Client: The target is the minor capsid protein, with this sequence: MASGAMSRLAATEYQREAIRFAGKYAGYYAELGRLWRAGKMTDAQYVRLCVELERAGHDGSASLAARFVQDFRRLNGVDPGLIVYDEFDAAAALARSFSTMKILKSDPDRVNDTIDAMAAGVNRAVMNAGRDTVEWSAGAQGRSWRRVTDGDPCAFCAMLATRSDYTTRERALTTGHTRRHKRGGKRPFGSKYHDHCGCTVVEVVGPWEPNRADAEYQRTYEKAREWVDGHGLQQSPGNILKAMRTVGGMR

The starting minibinder is: MSKYELTPEQEKLLVEAFRGVASGKISEKTKKVAKRLKEILGEEEFNKQVKLLKEGYKKYKTDEEILEFMKKDEAMEAKAILIVIIAQIS

Consultant: Every structure and binding effect we discuss is a computed prediction, with no laboratory measurement behind it.

Client: The first round changes the binder's Leu6 to Asn. What happens?

Consultant: It ranks far worse than the starting design. Leu6, in the binder's opening loop, rests against the target's Tyr28 and Glu31. Asn loses Tyr28 and only grazes Glu31. A short polar side chain is probably a poor substitute for leucine beside an aromatic ring.

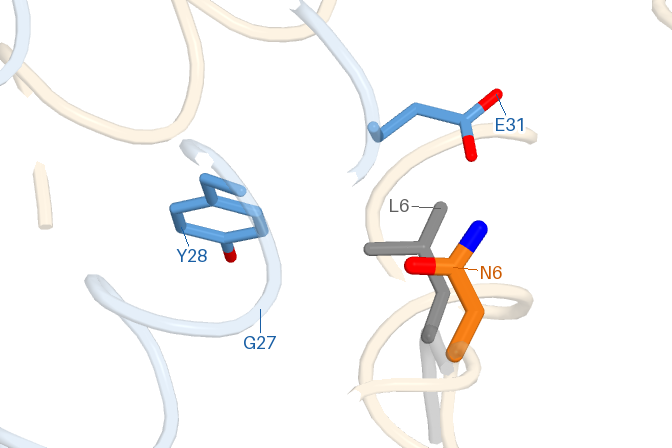
Leu6 to Asn near the target's Gly27, Tyr28 and Glu31, with the old side chain gray, the new one orange and target residues blue. Each close-up shows one of several predicted models, with close polar atoms joined by dashes; some don't hold up in repeat predictions, and the text doesn't count them.

Client: What about Ile40 to Leu, in the binder's second helix?

Consultant: That ranks better and becomes the incumbent, the design to beat. Ile40 lies against the target's Arg48 and Glu52. Leu keeps the Glu52 contact and makes a backbone hydrogen bond with Arg48. Both are hydrophobic, but leucine branches farther from the backbone, which may let the helix settle more comfortably.

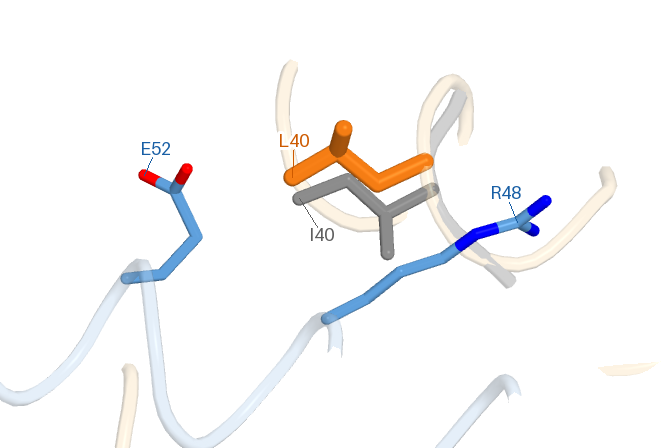
Ile40 to Leu beside the target's Arg48 and Glu52.

Client: And Gln10 to Glu, in the first helix?

Consultant: The predicted effect is strongly negative. Gln10 hydrogen-bonds to the backbone of the target's Lys24 and nestles against Lys24 and Tyr28. With Glu, the binder has no reliable placement. Glutamine's amide can donate a hydrogen bond to a backbone carbonyl and charged glutamate cannot, a plausible cause.

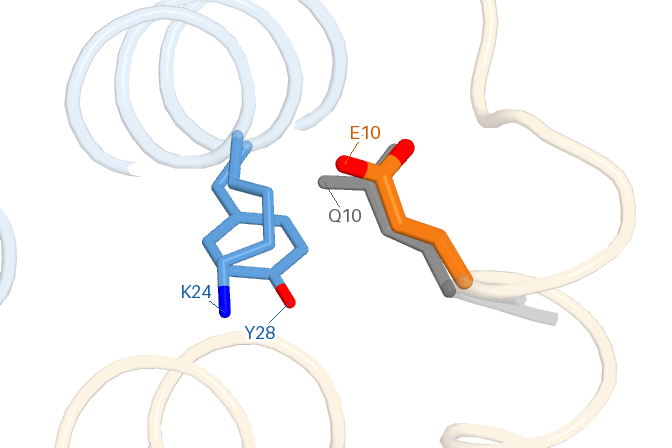
Gln10 to Glu with the target's Lys24 and Tyr28.

Client: How does Ala80 to Asp fare, in the fifth helix?

Consultant: It ranks far lower than the incumbent. Ala80 touches the target's Met41, with Leu32, Leu35 and Leu49 nearby. The variant's position on the target is uncertain, but burying a charge among those hydrophobic side chains would probably be costly.

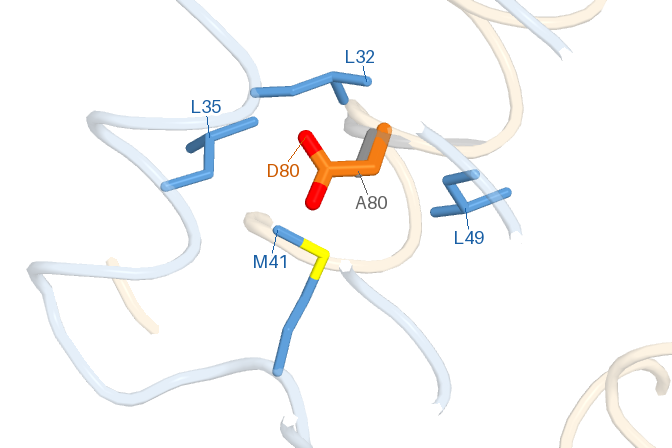
Ala80 to Asp, laid onto the earlier design's pose, among the target's Leu32, Leu35, Met41 and Leu49.

Client: Suppose the binder takes Glu28 to Pro together with Ala75 to Ile?

Consultant: The pair ranks far worse. Neither position touches the target consistently, before or after. A salt bridge from the binder's Glu9 to the target's Arg20 disappears, but the contacts explain little. Proline might disturb the second helix, or isoleucine crowd the fifth; their effects cannot be separated.

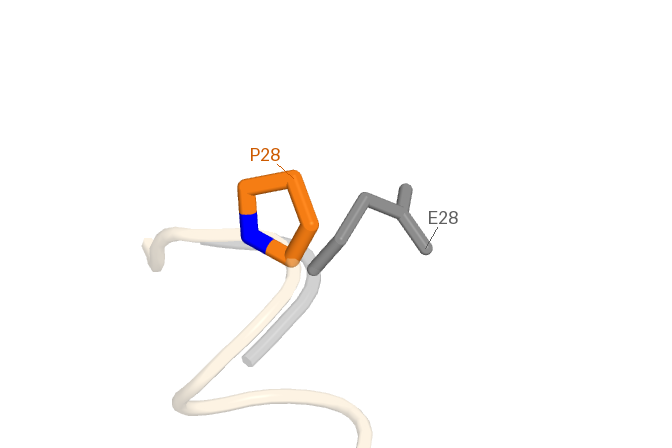
Glu28 to Pro, with no target residue close enough to be drawn.

Client: What comes of Tyr4 to Phe with Ala80 to Ser?

Consultant: The modelled interface deteriorates sharply. In the opening loop, Phe retains Tyr4's contacts with the target's Ala26, Asp116, Ala119 and Ala120, and its backbone hydrogen bond with Arg34. Lacking the hydroxyl, it loses a hydrogen bond to the target's His196. Ser80 still touches the target's Met41 but brings a polar group into hydrophobic surroundings. Either edit could be responsible.

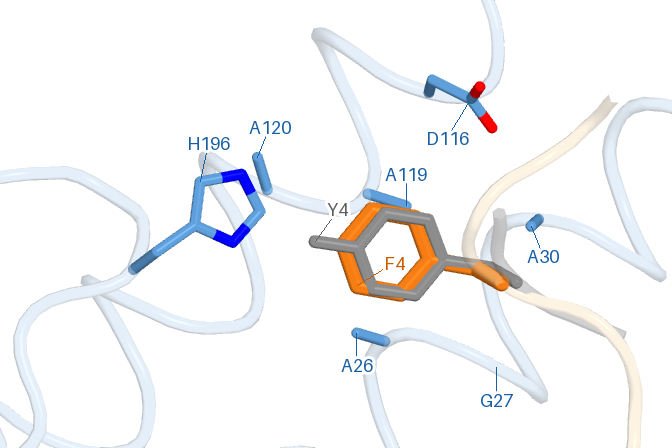
Tyr4 to Phe among target residues including Ala26, Asp116, Ala119, Ala120 and His196.

Client: What does Leu6 to Arg do?

Consultant: It is predicted to impair binding severely. Arg forms a salt bridge with the target's Glu31 but gives up Tyr28. The binder's Tyr4 also loses its links to the target's Arg34 and Asp116, and Gln10 loses its hydrogen bond. As with Asn, the likely lesson is that leucine's hydrophobic fit helps seat this region, and an added charge pair does not compensate.

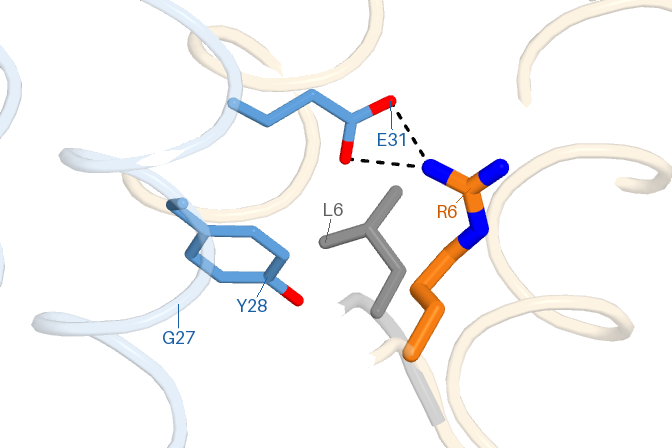
Leu6 to Arg near the target's Gly27, Tyr28 and Glu31.

Client: And Ala87 to Gln, in the fifth helix?

Consultant: The design ranks much lower. Ala87 sits against the target's Tyr25 and Tyr28, making a backbone hydrogen bond with Tyr25. With Gln, no dependable arrangement of the complex emerges. I infer that the helix comes too close to those rings to accommodate a long polar side chain.

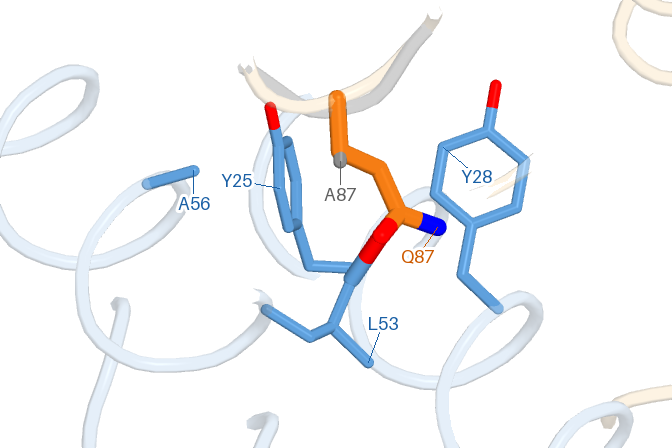
Ala87 to Gln with the target's Tyr25, Tyr28, Leu53 and Ala56.

Client: How about Gln10 to Ile?

Consultant: Here the predicted effect is heavily negative. Ile still touches the target's Lys24 and Tyr28, but the hydrogen bond to the Lys24 backbone is gone, and the binder's Leu6 slips off Tyr28. Charged Glu and hydrophobic Ile both lack glutamine's donor group, which suggests that this bond matters.

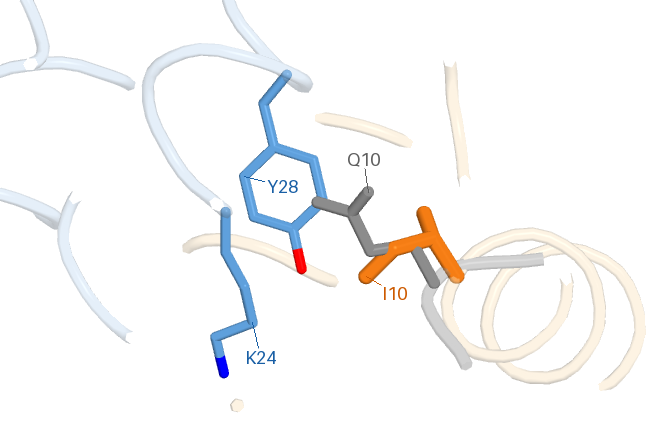
Gln10 to Ile beside the target's Lys24 and Tyr28.

Client: What if Leu6 to Glu is combined with Ala80 to Val?

Consultant: Together they rank far worse. Leu6 had the target's Tyr28 and Glu31 as partners, and Ala80 had Met41; the variant cannot be placed with confidence. Glu6 might repel the target's Glu31, while branched Val80 might be too bulky. This round cannot apportion the blame.

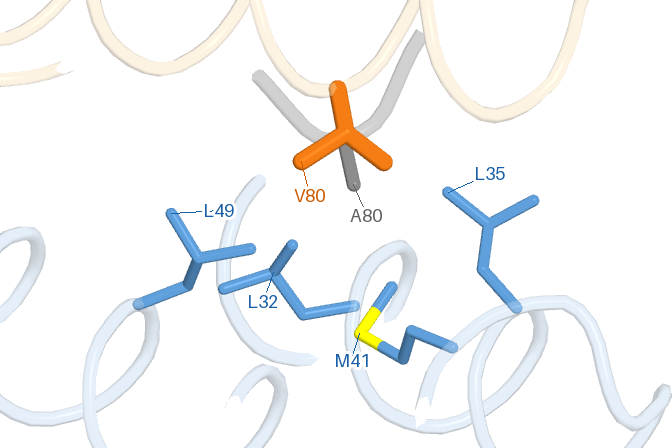
Ala80 to Val among the target's Leu32, Leu35, Met41 and Leu49.

Client: What is the result of Glu77 to Leu, in the fifth helix?

Consultant: The modelled interface improves, so the incumbent now carries Leu77 alongside Leu40. Glu77 touches the target's Lys40 and Met41, without a salt bridge to the lysine. Leu keeps Met41 and trades Lys40 for Gln45. A nonpolar side chain probably suits the edge of this hydrophobic patch better than an unpaired charge.

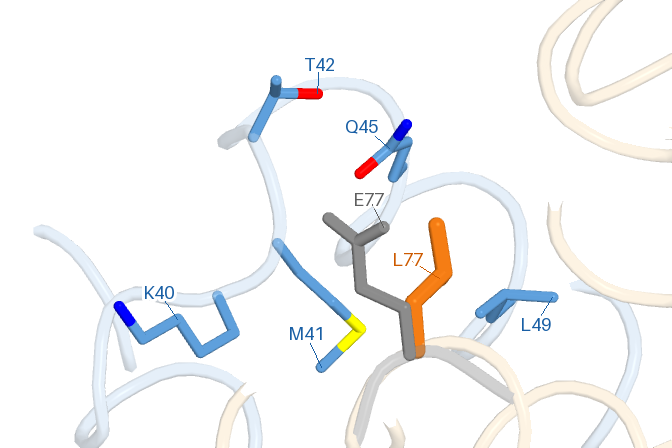
Glu77 to Leu near the target's Lys40, Met41, Thr42, Gln45 and Leu49.

Client: And Val84 to Tyr, farther along that helix?

Consultant: It ranks far below the new incumbent. Val84 meets the target's Leu49, and Tyr reaches Glu52 as well. However, the binder's Leu77 loses the target's Gln45, while its Gln88 loses Ala56 and a hydrogen bond to Glu52. The large ring seems to shift the helix, gaining a local contact at the expense of the overall fit.

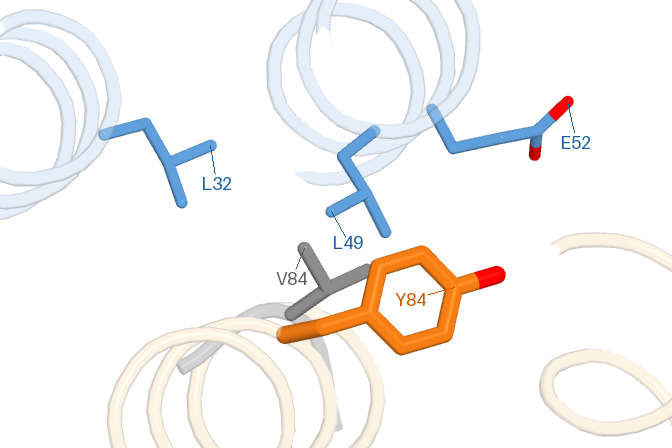
Val84 to Tyr with the target's Leu32, Leu49 and Glu52.

Client: How does Ala80 to Gln turn out?

Consultant: That edit is predicted to impair binding greatly. In this incumbent, Ala80 just brushes the target's Leu32, Leu35, Met41 and Leu49. Gln leaves the binder's placement unresolved. Since neutral Gln fares badly like Asp, charge alone is an unlikely explanation. The site appears to favor something both small and nonpolar.

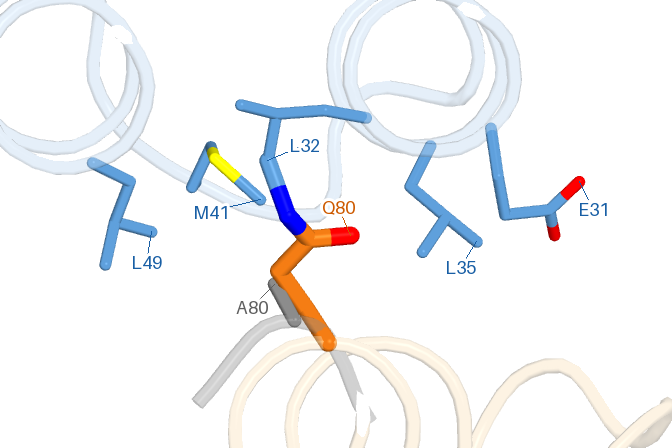
Ala80 to Gln among the target's Glu31, Leu32, Leu35, Met41 and Leu49.

Client: What about Glu9 to Ile, in the first helix?

Consultant: It ranks about the same, and the incumbent stays. Neither side chain keeps a lasting contact with the target here, though the binder's Glu5 gains a salt bridge to the target's Arg34. Glu9's earlier pairing with the target's Arg20 therefore looks dispensable.

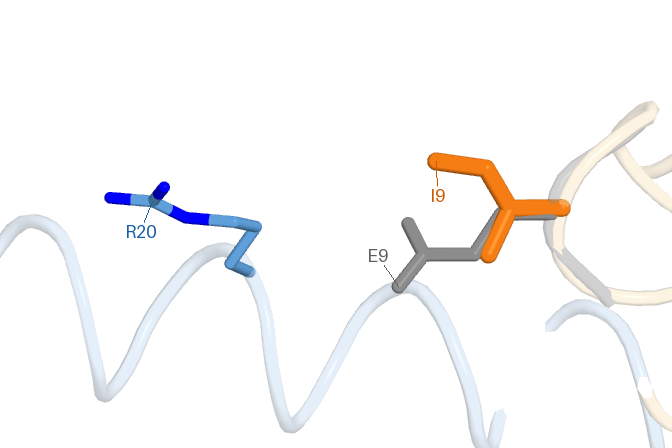
Glu9 to Ile near the target's Arg20.

Client: And Met76 to Ile with Gln88 to Ser, both in the fifth helix?

Consultant: The combination ranks higher and becomes the incumbent. Ile76 keeps methionine's contacts with the target's Leu35 and Ala38 and adds Lys40. Ser88 gives up glutamine's hydrogen bonds to the target's Glu52 and only skims Ala56. Elsewhere, the binder's Lys3 settles against the target's Asp116, and its Glu5 pairs with Arg34, although close to the like-charged Glu31. Neither edit can be credited alone, but Gln88's hydrogen bonds appear not to be essential.

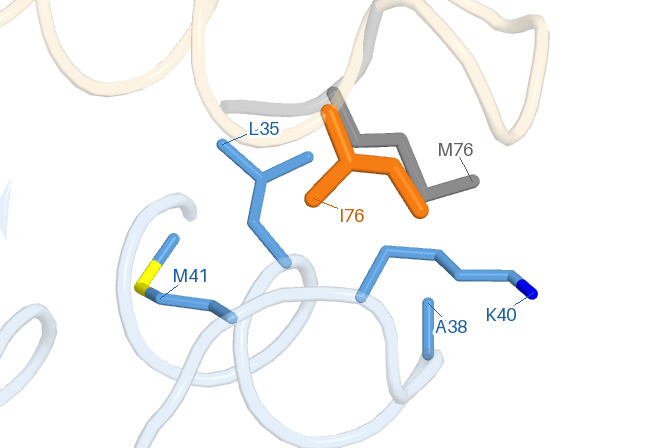
Met76 to Ile near the target's Leu35, Ala38, Lys40 and Met41.

Client: Which design is best overall?

Consultant: The one carrying Ile40 to Leu, Met76 to Ile, Glu77 to Leu and Gln88 to Ser. It ranks far better than the start, and its interface is predicted with confidence. Its sequence is: MSKYELTPEQEKLLVEAFRGVASGKISEKTKKVAKRLKELLGEEEFNKQVKLLKEGYKKYKTDEEILEFMKKDEAILAKAILIVIIASIS

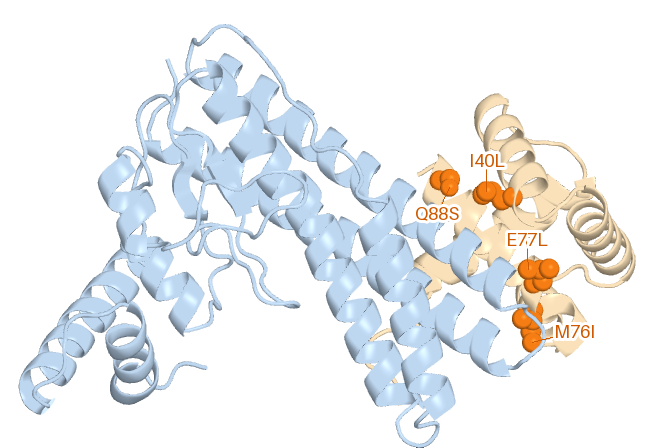
The whole final complex, with the target pale blue, the binder pale orange and side chains that differ from the start as orange spheres.

Client: So what does this target want from a binder?

Consultant: The predictions favor a close, largely hydrophobic fit along the binder's fifth helix. Ile76, Leu77, Ile83 and Val84 cover a target surface that includes Tyr28, Leu35, Ala38, Gln45 and Leu49. Small alanines are preferred at binder positions 80, facing the target's leucines and Met41, and 87, facing its Tyr25 and Tyr28. From the second helix, Leu40 suits the surface at the target's Arg48 and Glu52.

Near the binder's N-terminus, the predictions favor hydrophobic Leu6 against the target's Tyr28 and Gln10's amide at the Lys24 backbone. An aromatic residue at binder position 4 covers the target's Ala26, Asp116 and Ala119; tyrosine is the safer choice, though its hydroxyl is never tested alone.

They argue against polar or charged replacements for the binder's Leu6, losing the donor at position 10, long or charged side chains at 80, a long polar one at 87, and a bulky ring at 84. An extra contact or salt bridge is not predicted to help when it comes at the cost of the surrounding fit.